User: How does an antibody grip helices where greasy side chains lie among charged ones, whose burial is costly without a partner? My target is a DUF86 domain-containing protein from Campylobacterota.

Target: MYDKEIVIDLLHHMIDATEKILHRNRDICSIDDYLQDDNSLMLLDSICMQLIAIGEAVKKIDKETDKKLFKNYTTIPWREVAGMRDILSHHYFDLNAEVVYEVTTEHILNLQTVLKEILNDYP

Starting Fv: VH: EVQLQQPGPVLVKPGASVRMSCKASGYTFTDHDMNWVKQSHGKSLEWIGIIDPDDGEAKYNQKFKGKATLTVDTSSSTAYMELNSLTSEDSAVYYCTRTQQLFLFYSTIAYWGQGTSVTVSS VL: DVVLTQTPLSLPVNIGDQASISCKSTKSLLYGKGNSRLDWYLQKPGQSPQLLIYLASKRLSGVPDRFSGSGSGTDFTLKISRVEAEDLGVYYCFQNLDDFTFGSGTKLEIK

Structure prediction before any mutation:
């Protein structure tokens, strides 16, 4: 038995993080756009922080629910999302830019949709 | 440093069962899936199955359903594979392998034990 | 069922030669818009397989840049620009889209 309010709160924080990522990424058209100047690198870092926060929230929800909540939503590879901190390197900008660009262009909308679906299904 | 320790060669008789271990160290055992792979002499590698050590759930290659059984002991950070009803076709090297996340939304087999050689002979 | 067919099965070379190994899949390995779920392994004599290339073209950290992977969908190539003695062994492609399947193997050996 787990605390439903903690899980709901974490789901809302994850959805909010995806909104921040979408907003921050709105003018990015290529990987190189992250690497143009100090402001672009700060933008990249800020998106990385949101992705890491999502990964940590997945870990907390898995711990709180004994891994039973996300198990039913198989279109998202939750273990890989939870490993975001290990993938992102704070001193290797080219690799981080490649990872962030793929996440933001290929995956973040689907992740957000599934998170909203989980929250709507949650009694 | 991730390490997967497997026992040395075993000799078994046809019709018997064998249970081999894979002792994991250098990481949190329950955070990563464990795979098993067969390599016959002079032949390609074959994936046997995968087990999630956190819940003990296993998925098998269809060819190995009923032949192989995967289990874990989380208190000792050890994965096990049991092969039953051994025949000469089961003589092979058996590897335990661990996935590694290498890219967002991509994990693959990256760490391998040294393998356990199983010889089935009369 | 995904089948991976490698050619050639044996590739004799001299040290310093360029080497090229093909892997063909019976099913497209594309996932999303650009990534193919194909990896390359090297098994040196007496050793376990080791990962070299993931997602068709990405080198694992520590793998020399003389190794390059290319291809997409169903057709893939591993190239070694200048073969060294430590590169000898059996190369396997591996698909990670629908269960796990290894290719038939290509033995890189001295002429």

Reply: It has to match both shape and charge. All structures and outcomes here are computed predictions, not measurements. H: and L: mark the binder's heavy and light chains, target residues have no prefix, and numbering is sequential along each chain. Each design is compared with the template, the best so far.

User: What does H:H32Q do?

Reply: Predicted binding is about the same, so the template stays. Histidine and glutamine alike only graze R79 from CDR-H1.

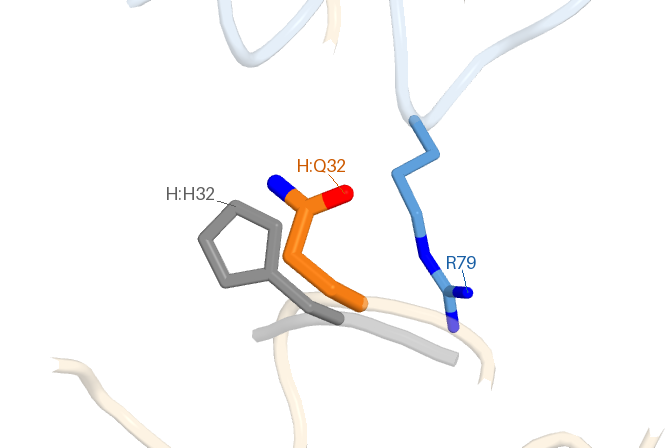
H:H32Q beside R79, with the old side chain gray, the new one orange and target residues blue. The close-ups each come from a single predicted structure, whose polar contacts are dashed; some don't hold up in repeat predictions, and the text doesn't count them.

User: And H:D54N with H:L102F?

Reply: Predicted binding is weaker. In the template, H:D54 of CDR-H2 forms a salt bridge with K67, while H:L102 of CDR-H3 brushes I87. Losing the charge may matter, but this design has no reliable pose to confirm it.

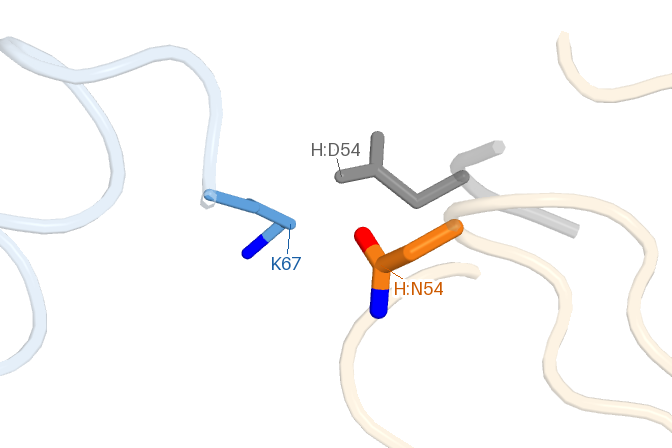
H:D54N near K67.

User: What about H:F103G with L:G32S?

Reply: Predicted binding is much stronger, and this becomes the template. Glycine gives up the ring's packing against E98, V99 and E102, but neighboring H:L104 gains I87, L88 and V99. Perhaps removing the ring lets leucine settle onto these hydrophobic residues. L:S32 in CDR-L1 only skims E106 and H107, though its contribution cannot be separated.

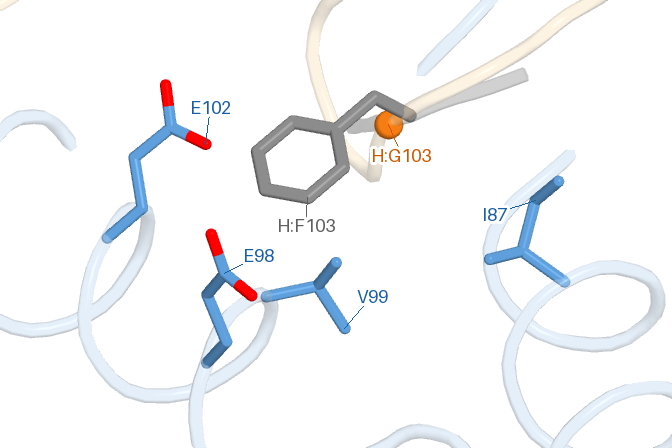
H:F103G with I87, E98, V99 and E102.

User: How do H:F105L and L:N35Y fare?

Reply: They weaken predicted binding and are dropped. Leucine meets P77, V81, V103 and H107 as phenylalanine does, though it may fill the space less fully. In CDR-L1, tyrosine trades asparagine's hydrogen bond to E102 for one to E98 and rests against both. These contacts do not clearly explain the loss.

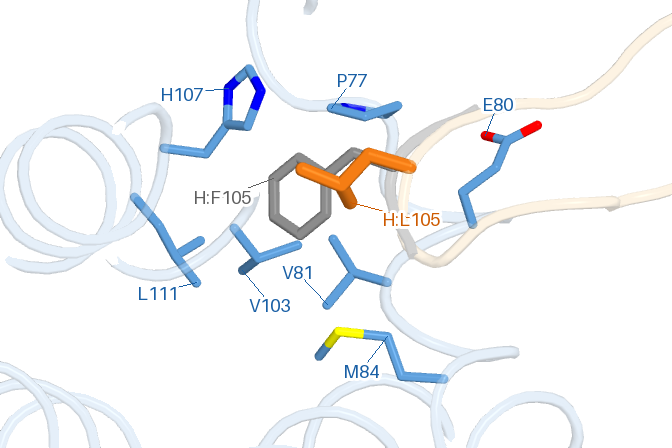
H:F105L among P77, V81, V103 and H107.

User: What happens with L:Y31V and L:S32G?

Reply: Binding is predicted to be much weaker, and no dependable pose emerges. The template's L:Y31 lies against H107, which a short valine might not reach. Glycine merely restores the starting residue, so I suspect the lost ring, although neither change is isolated.

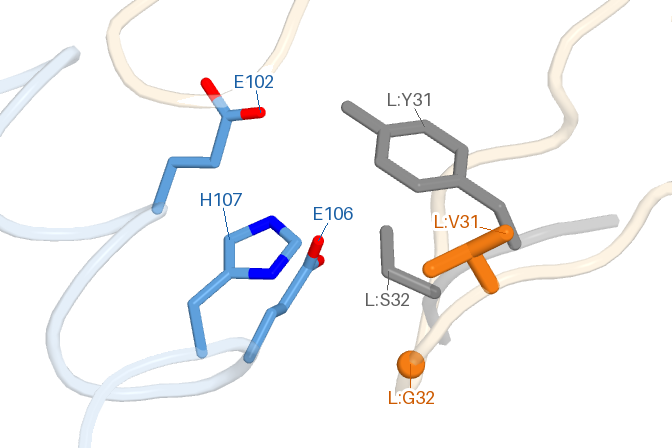
L:Y31V and L:S32G near E102, E106 and H107.

User: And L:L30P?

Reply: Predicted binding is stronger, so proline joins the template. Neither residue keeps a steady contact with the target. However, the L:Y31 backbone gains a hydrogen bond to H107, and L:K58 in CDR-L2 gains a salt bridge with E102. Proline restricts the backbone and may hold CDR-L1 in a useful shape.

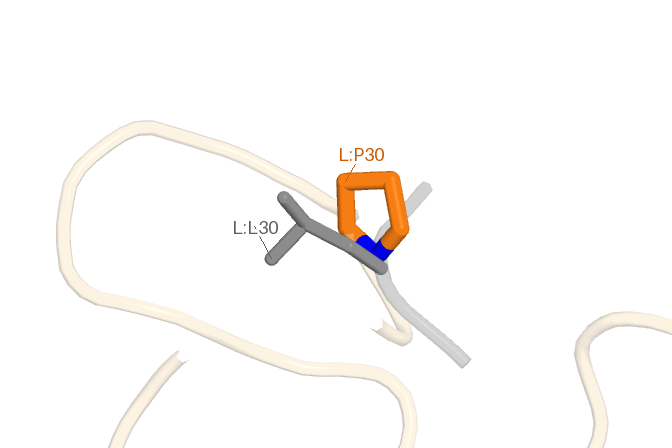
L:L30P, with no target residue close enough to draw.

User: What about H:G103F with H:F105W?

Reply: That pair makes predicted binding much weaker. H:F103 recovers E98, V99 and E102, while tryptophan reaches E80 and L111 but leaves V103. Between them, H:L104 loses L88 and V100, suggesting that three bulky neighbors crowd CDR-H3.

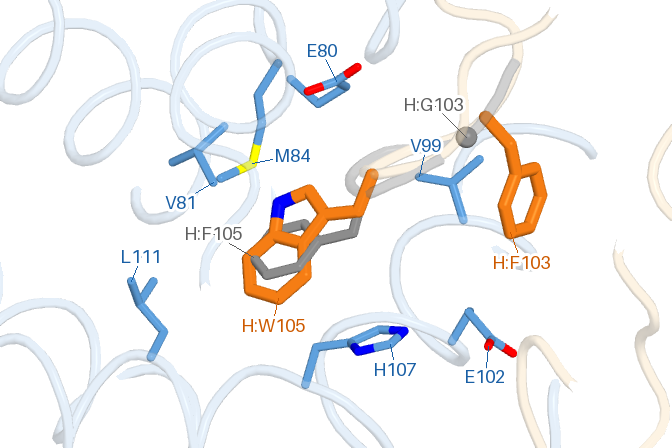
H:G103F and H:F105W with E80, V81, V99, E102, H107 and L111.

User: How about H:D31N and H:L104Y?

Reply: Much weaker binding is predicted. H:N31 keeps the backbone hydrogen bond to R79. Tyrosine reaches L51 and V81 but abandons leucine's contacts with I87, L88, V99 and V100. Its long, polar-tipped ring may fit this hydrophobic patch poorly, though the lost charge could also count.

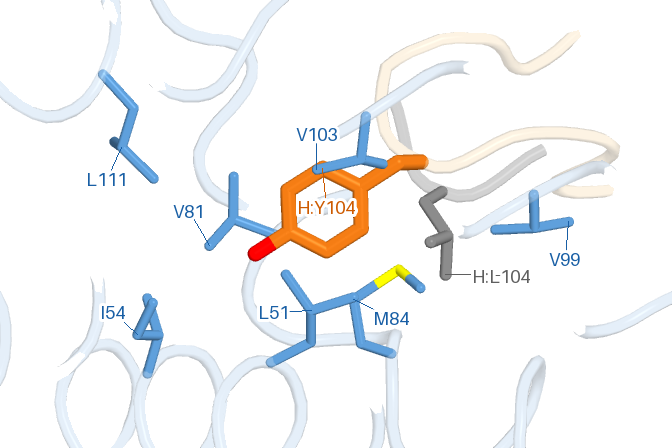
H:L104Y among L51, V81, M84, V99 and V103.

User: What do H:D33Y and L:Y31N do?

Reply: They leave predicted binding far weaker. The changes remove both the CDR-H1 carboxylate that pairs with R79 and the ring that rests on H107. Either could matter, and there is no trustworthy pose to distinguish them.

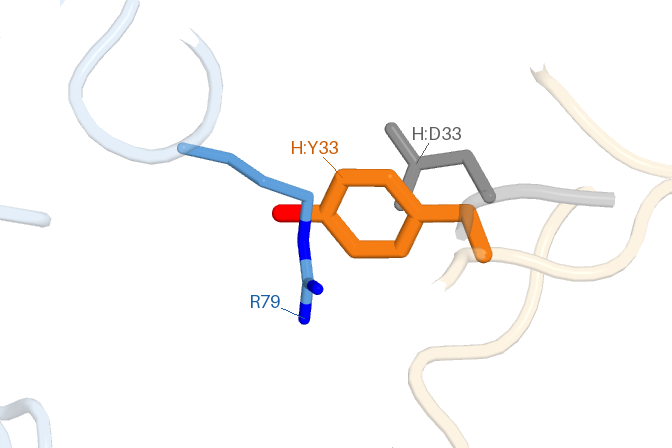
H:D33Y beside R79.

User: And H:D31N with H:D52K?

Reply: Predicted binding weakens. H:N31 again holds R79 through its backbone, but lysine loses the salt bridges that H:D52 makes with K67 and R79. A positive charge probably sits badly beside two others. H:D54 picks up a bridge to R79, perhaps cushioning the loss.

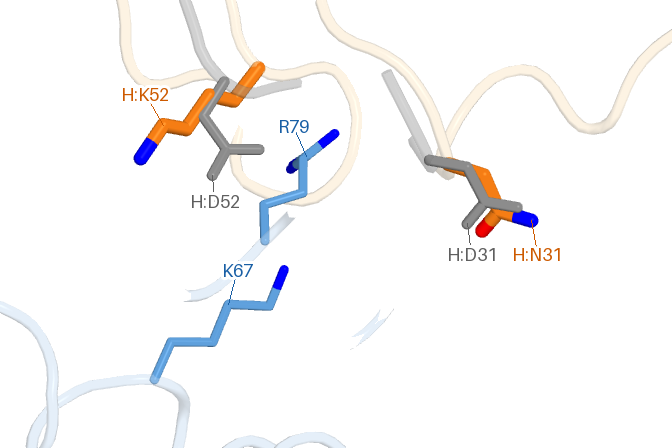
H:D52K and H:D31N near K67 and R79.

User: What about H:E57D and H:Q101G?

Reply: Predicted binding is much weaker, and the antibody sits differently. The shortened CDR-H2 acid pairs with K63 instead of K71. H:Q101 hydrogen-bonds to the E80 backbone and lies against E80, G83 and I87, whereas glycine only grazes D86 and I87. Glutamine may help position the loop, but both changes could contribute.

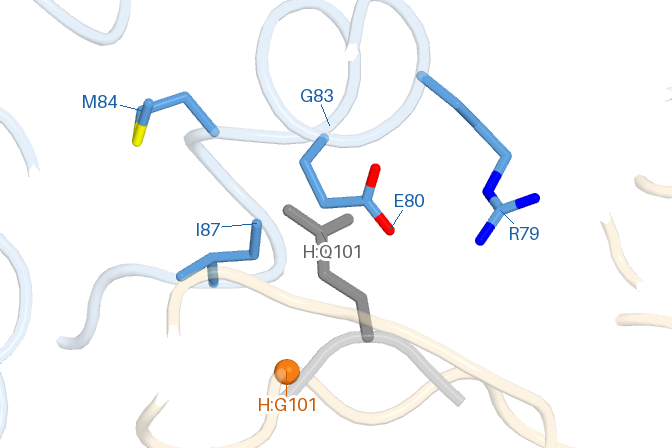
H:Q101G with E80, G83 and I87.

User: What does H:F105W do alone?

Reply: Predicted binding is essentially unchanged, so phenylalanine stays. Tryptophan adds M84 and L111, while light-chain contacts with E102 and H107 rearrange, possibly offsetting that gain. Its tolerance here suggests that the earlier loss with H:G103F depends on the ring at H:103.

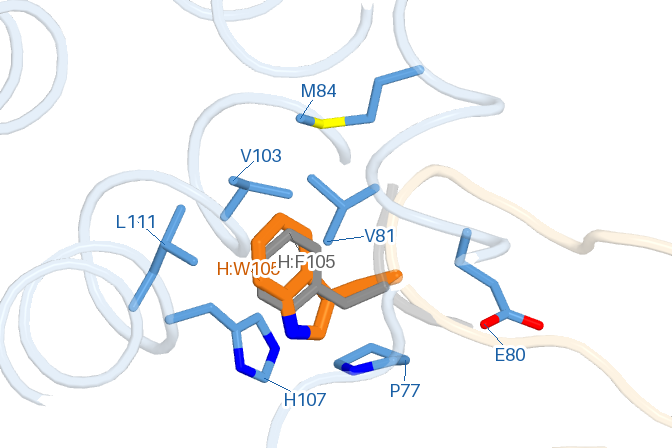
H:F105W among P77, V81, M84, V103, H107 and L111.

User: And H:G103F with H:L104G?

Reply: Predicted binding is stronger, making this the template. The ring again covers E98, V99 and E102. Glycine surrenders leucine's broad packing, but H:F105 gains E80 and M84. My inference is that a glycine in this stretch gives its bulky neighbors room to settle.

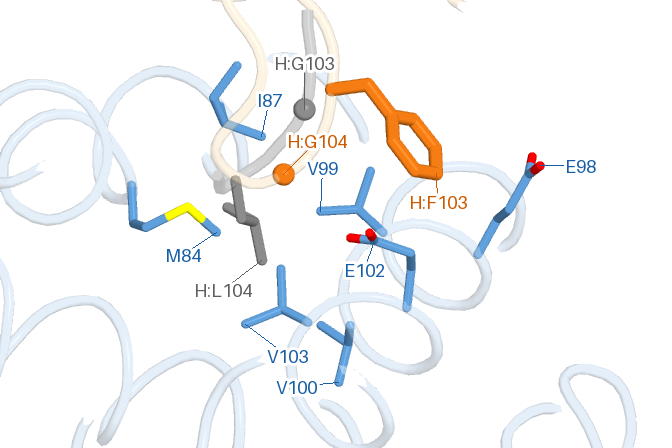
H:G103F and H:L104G with M84, I87, E98, V99, E102 and V103.

User: How do H:D31N and H:F105H fare?

Reply: They make predicted binding much weaker, with no reliable pose. The template's H:F105 nestles among P77, E80, V81, M84, V103 and H107, a largely hydrophobic pocket that may not suit the smaller, more polar histidine. H:D31N preserves its backbone bond to R79 in other designs, but never appears alone.

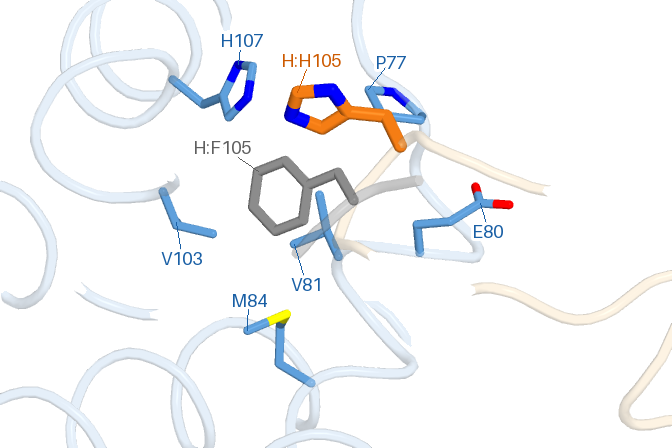
H:F105H laid onto the earlier design's pose, among P77, V81, M84, V103 and H107.

User: What about H:F103H and L:N35D?

Reply: Predicted binding is far weaker, and the pose shifts. Histidine only brushes E98, losing phenylalanine's packing, and the H:D33 bridge to R79 and H:D52 bridge to K67 disappear. L:N35 grazes E102, whereas aspartate finds no steady partner. Repulsion from that glutamate may compound the lost packing.

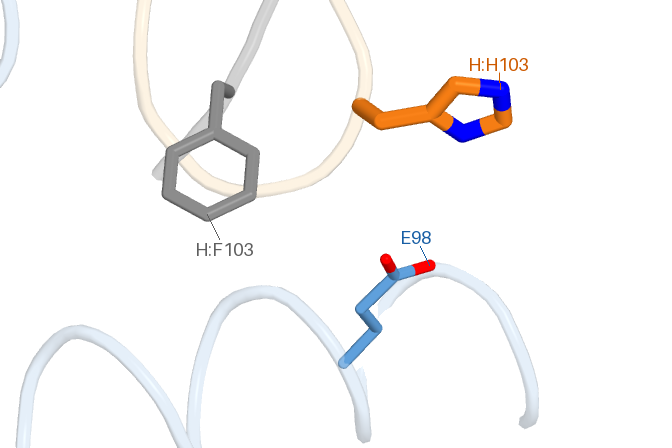
H:F103H near E98, with the old binder laid onto the new pose.

User: And H:F103L with H:F105Y?

Reply: Weaker binding is predicted. Leucine keeps E98 and V99 but loses E102, while tyrosine retains all of phenylalanine's partners. The cost could come from less coverage at H:103, from burying a hydroxyl at H:105, or from both.

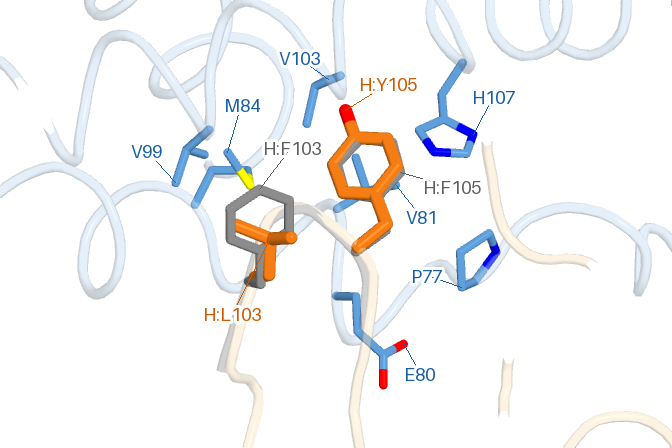
H:F103L and H:F105Y with P77, V81, M84, V99, V103 and H107.

User: What happens with H:G104L and L:N96G?

Reply: Predicted binding becomes much weaker. Leucine meets M84 and V103, but H:F105 loses E80, H:D31 its bond to R79, and H:D52 its bridge to K67. That fits the crowding idea. Neither residue at L:96 steadily touches the target, though glycine could loosen CDR-L3.

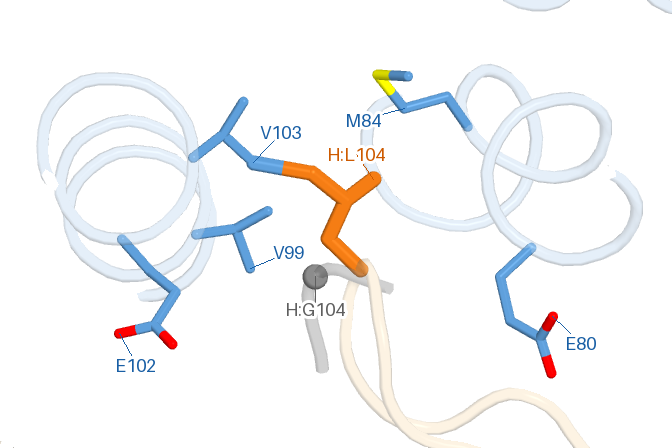
H:G104L with E80, M84, V99, E102 and V103.

User: Which design is best overall?

Reply: The one carrying H:L104G, L:L30P and L:G32S, with H:F103 restored. Its predicted binding is much stronger than the starting design's, and its interface is modeled with confidence.

Sequence: VH: EVQLQQPGPVLVKPGASVRMSCKASGYTFTDHDMNWVKQSHGKSLEWIGIIDPDDGEAKYNQKFKGKATLTVDTSSSTAYMELNSLTSEDSAVYYCTRTQQLFGFYSTIAYWGQGTSVTVSS VL: DVVLTQTPLSLPVNIGDQASISCKSTKSLPYSKGNSRLDWYLQKPGQSPQLLIYLASKRLSGVPDRFSGSGSGTDFTLKISRVEAEDLGVYYCFQNLDDFTFGSGTKLEIK

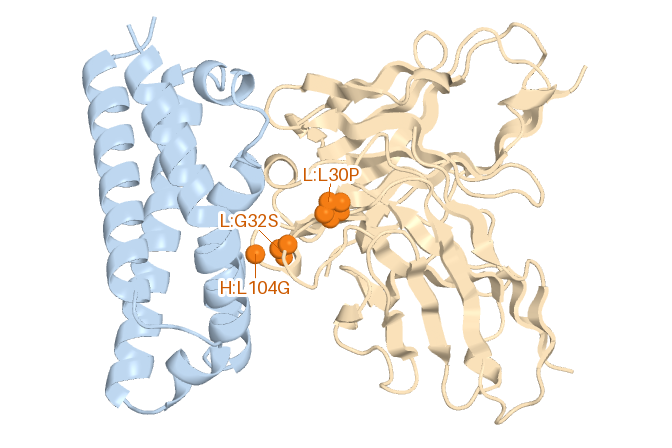
The whole complex, with the target pale blue, the binder pale orange and side chains that differ from the start as orange spheres.

User: What does this target want from a binder?

Reply: The predictions favor a large hydrophobic ring at H:105 against P77, V81, M84, V103 and H107: phenylalanine, with tryptophan tolerated in one template. They favor phenylalanine at H:103 across E98, V99 and E102 when glycine separates the rings, and glutamine at H:101 against E80. Around this core, they prefer acids at H:33, H:52 and H:54 facing R79 and K67, tyrosine at L:31 on H107, and proline at L:30. L:S32 and L:K58 supply polar partners for E102 and E98.

Most of these preferences rest on paired changes. With that caution, avoid three bulky residues across H:103 to H:105, histidine in place of either ring, and neutralizing or reversing the acids that face the basic patch.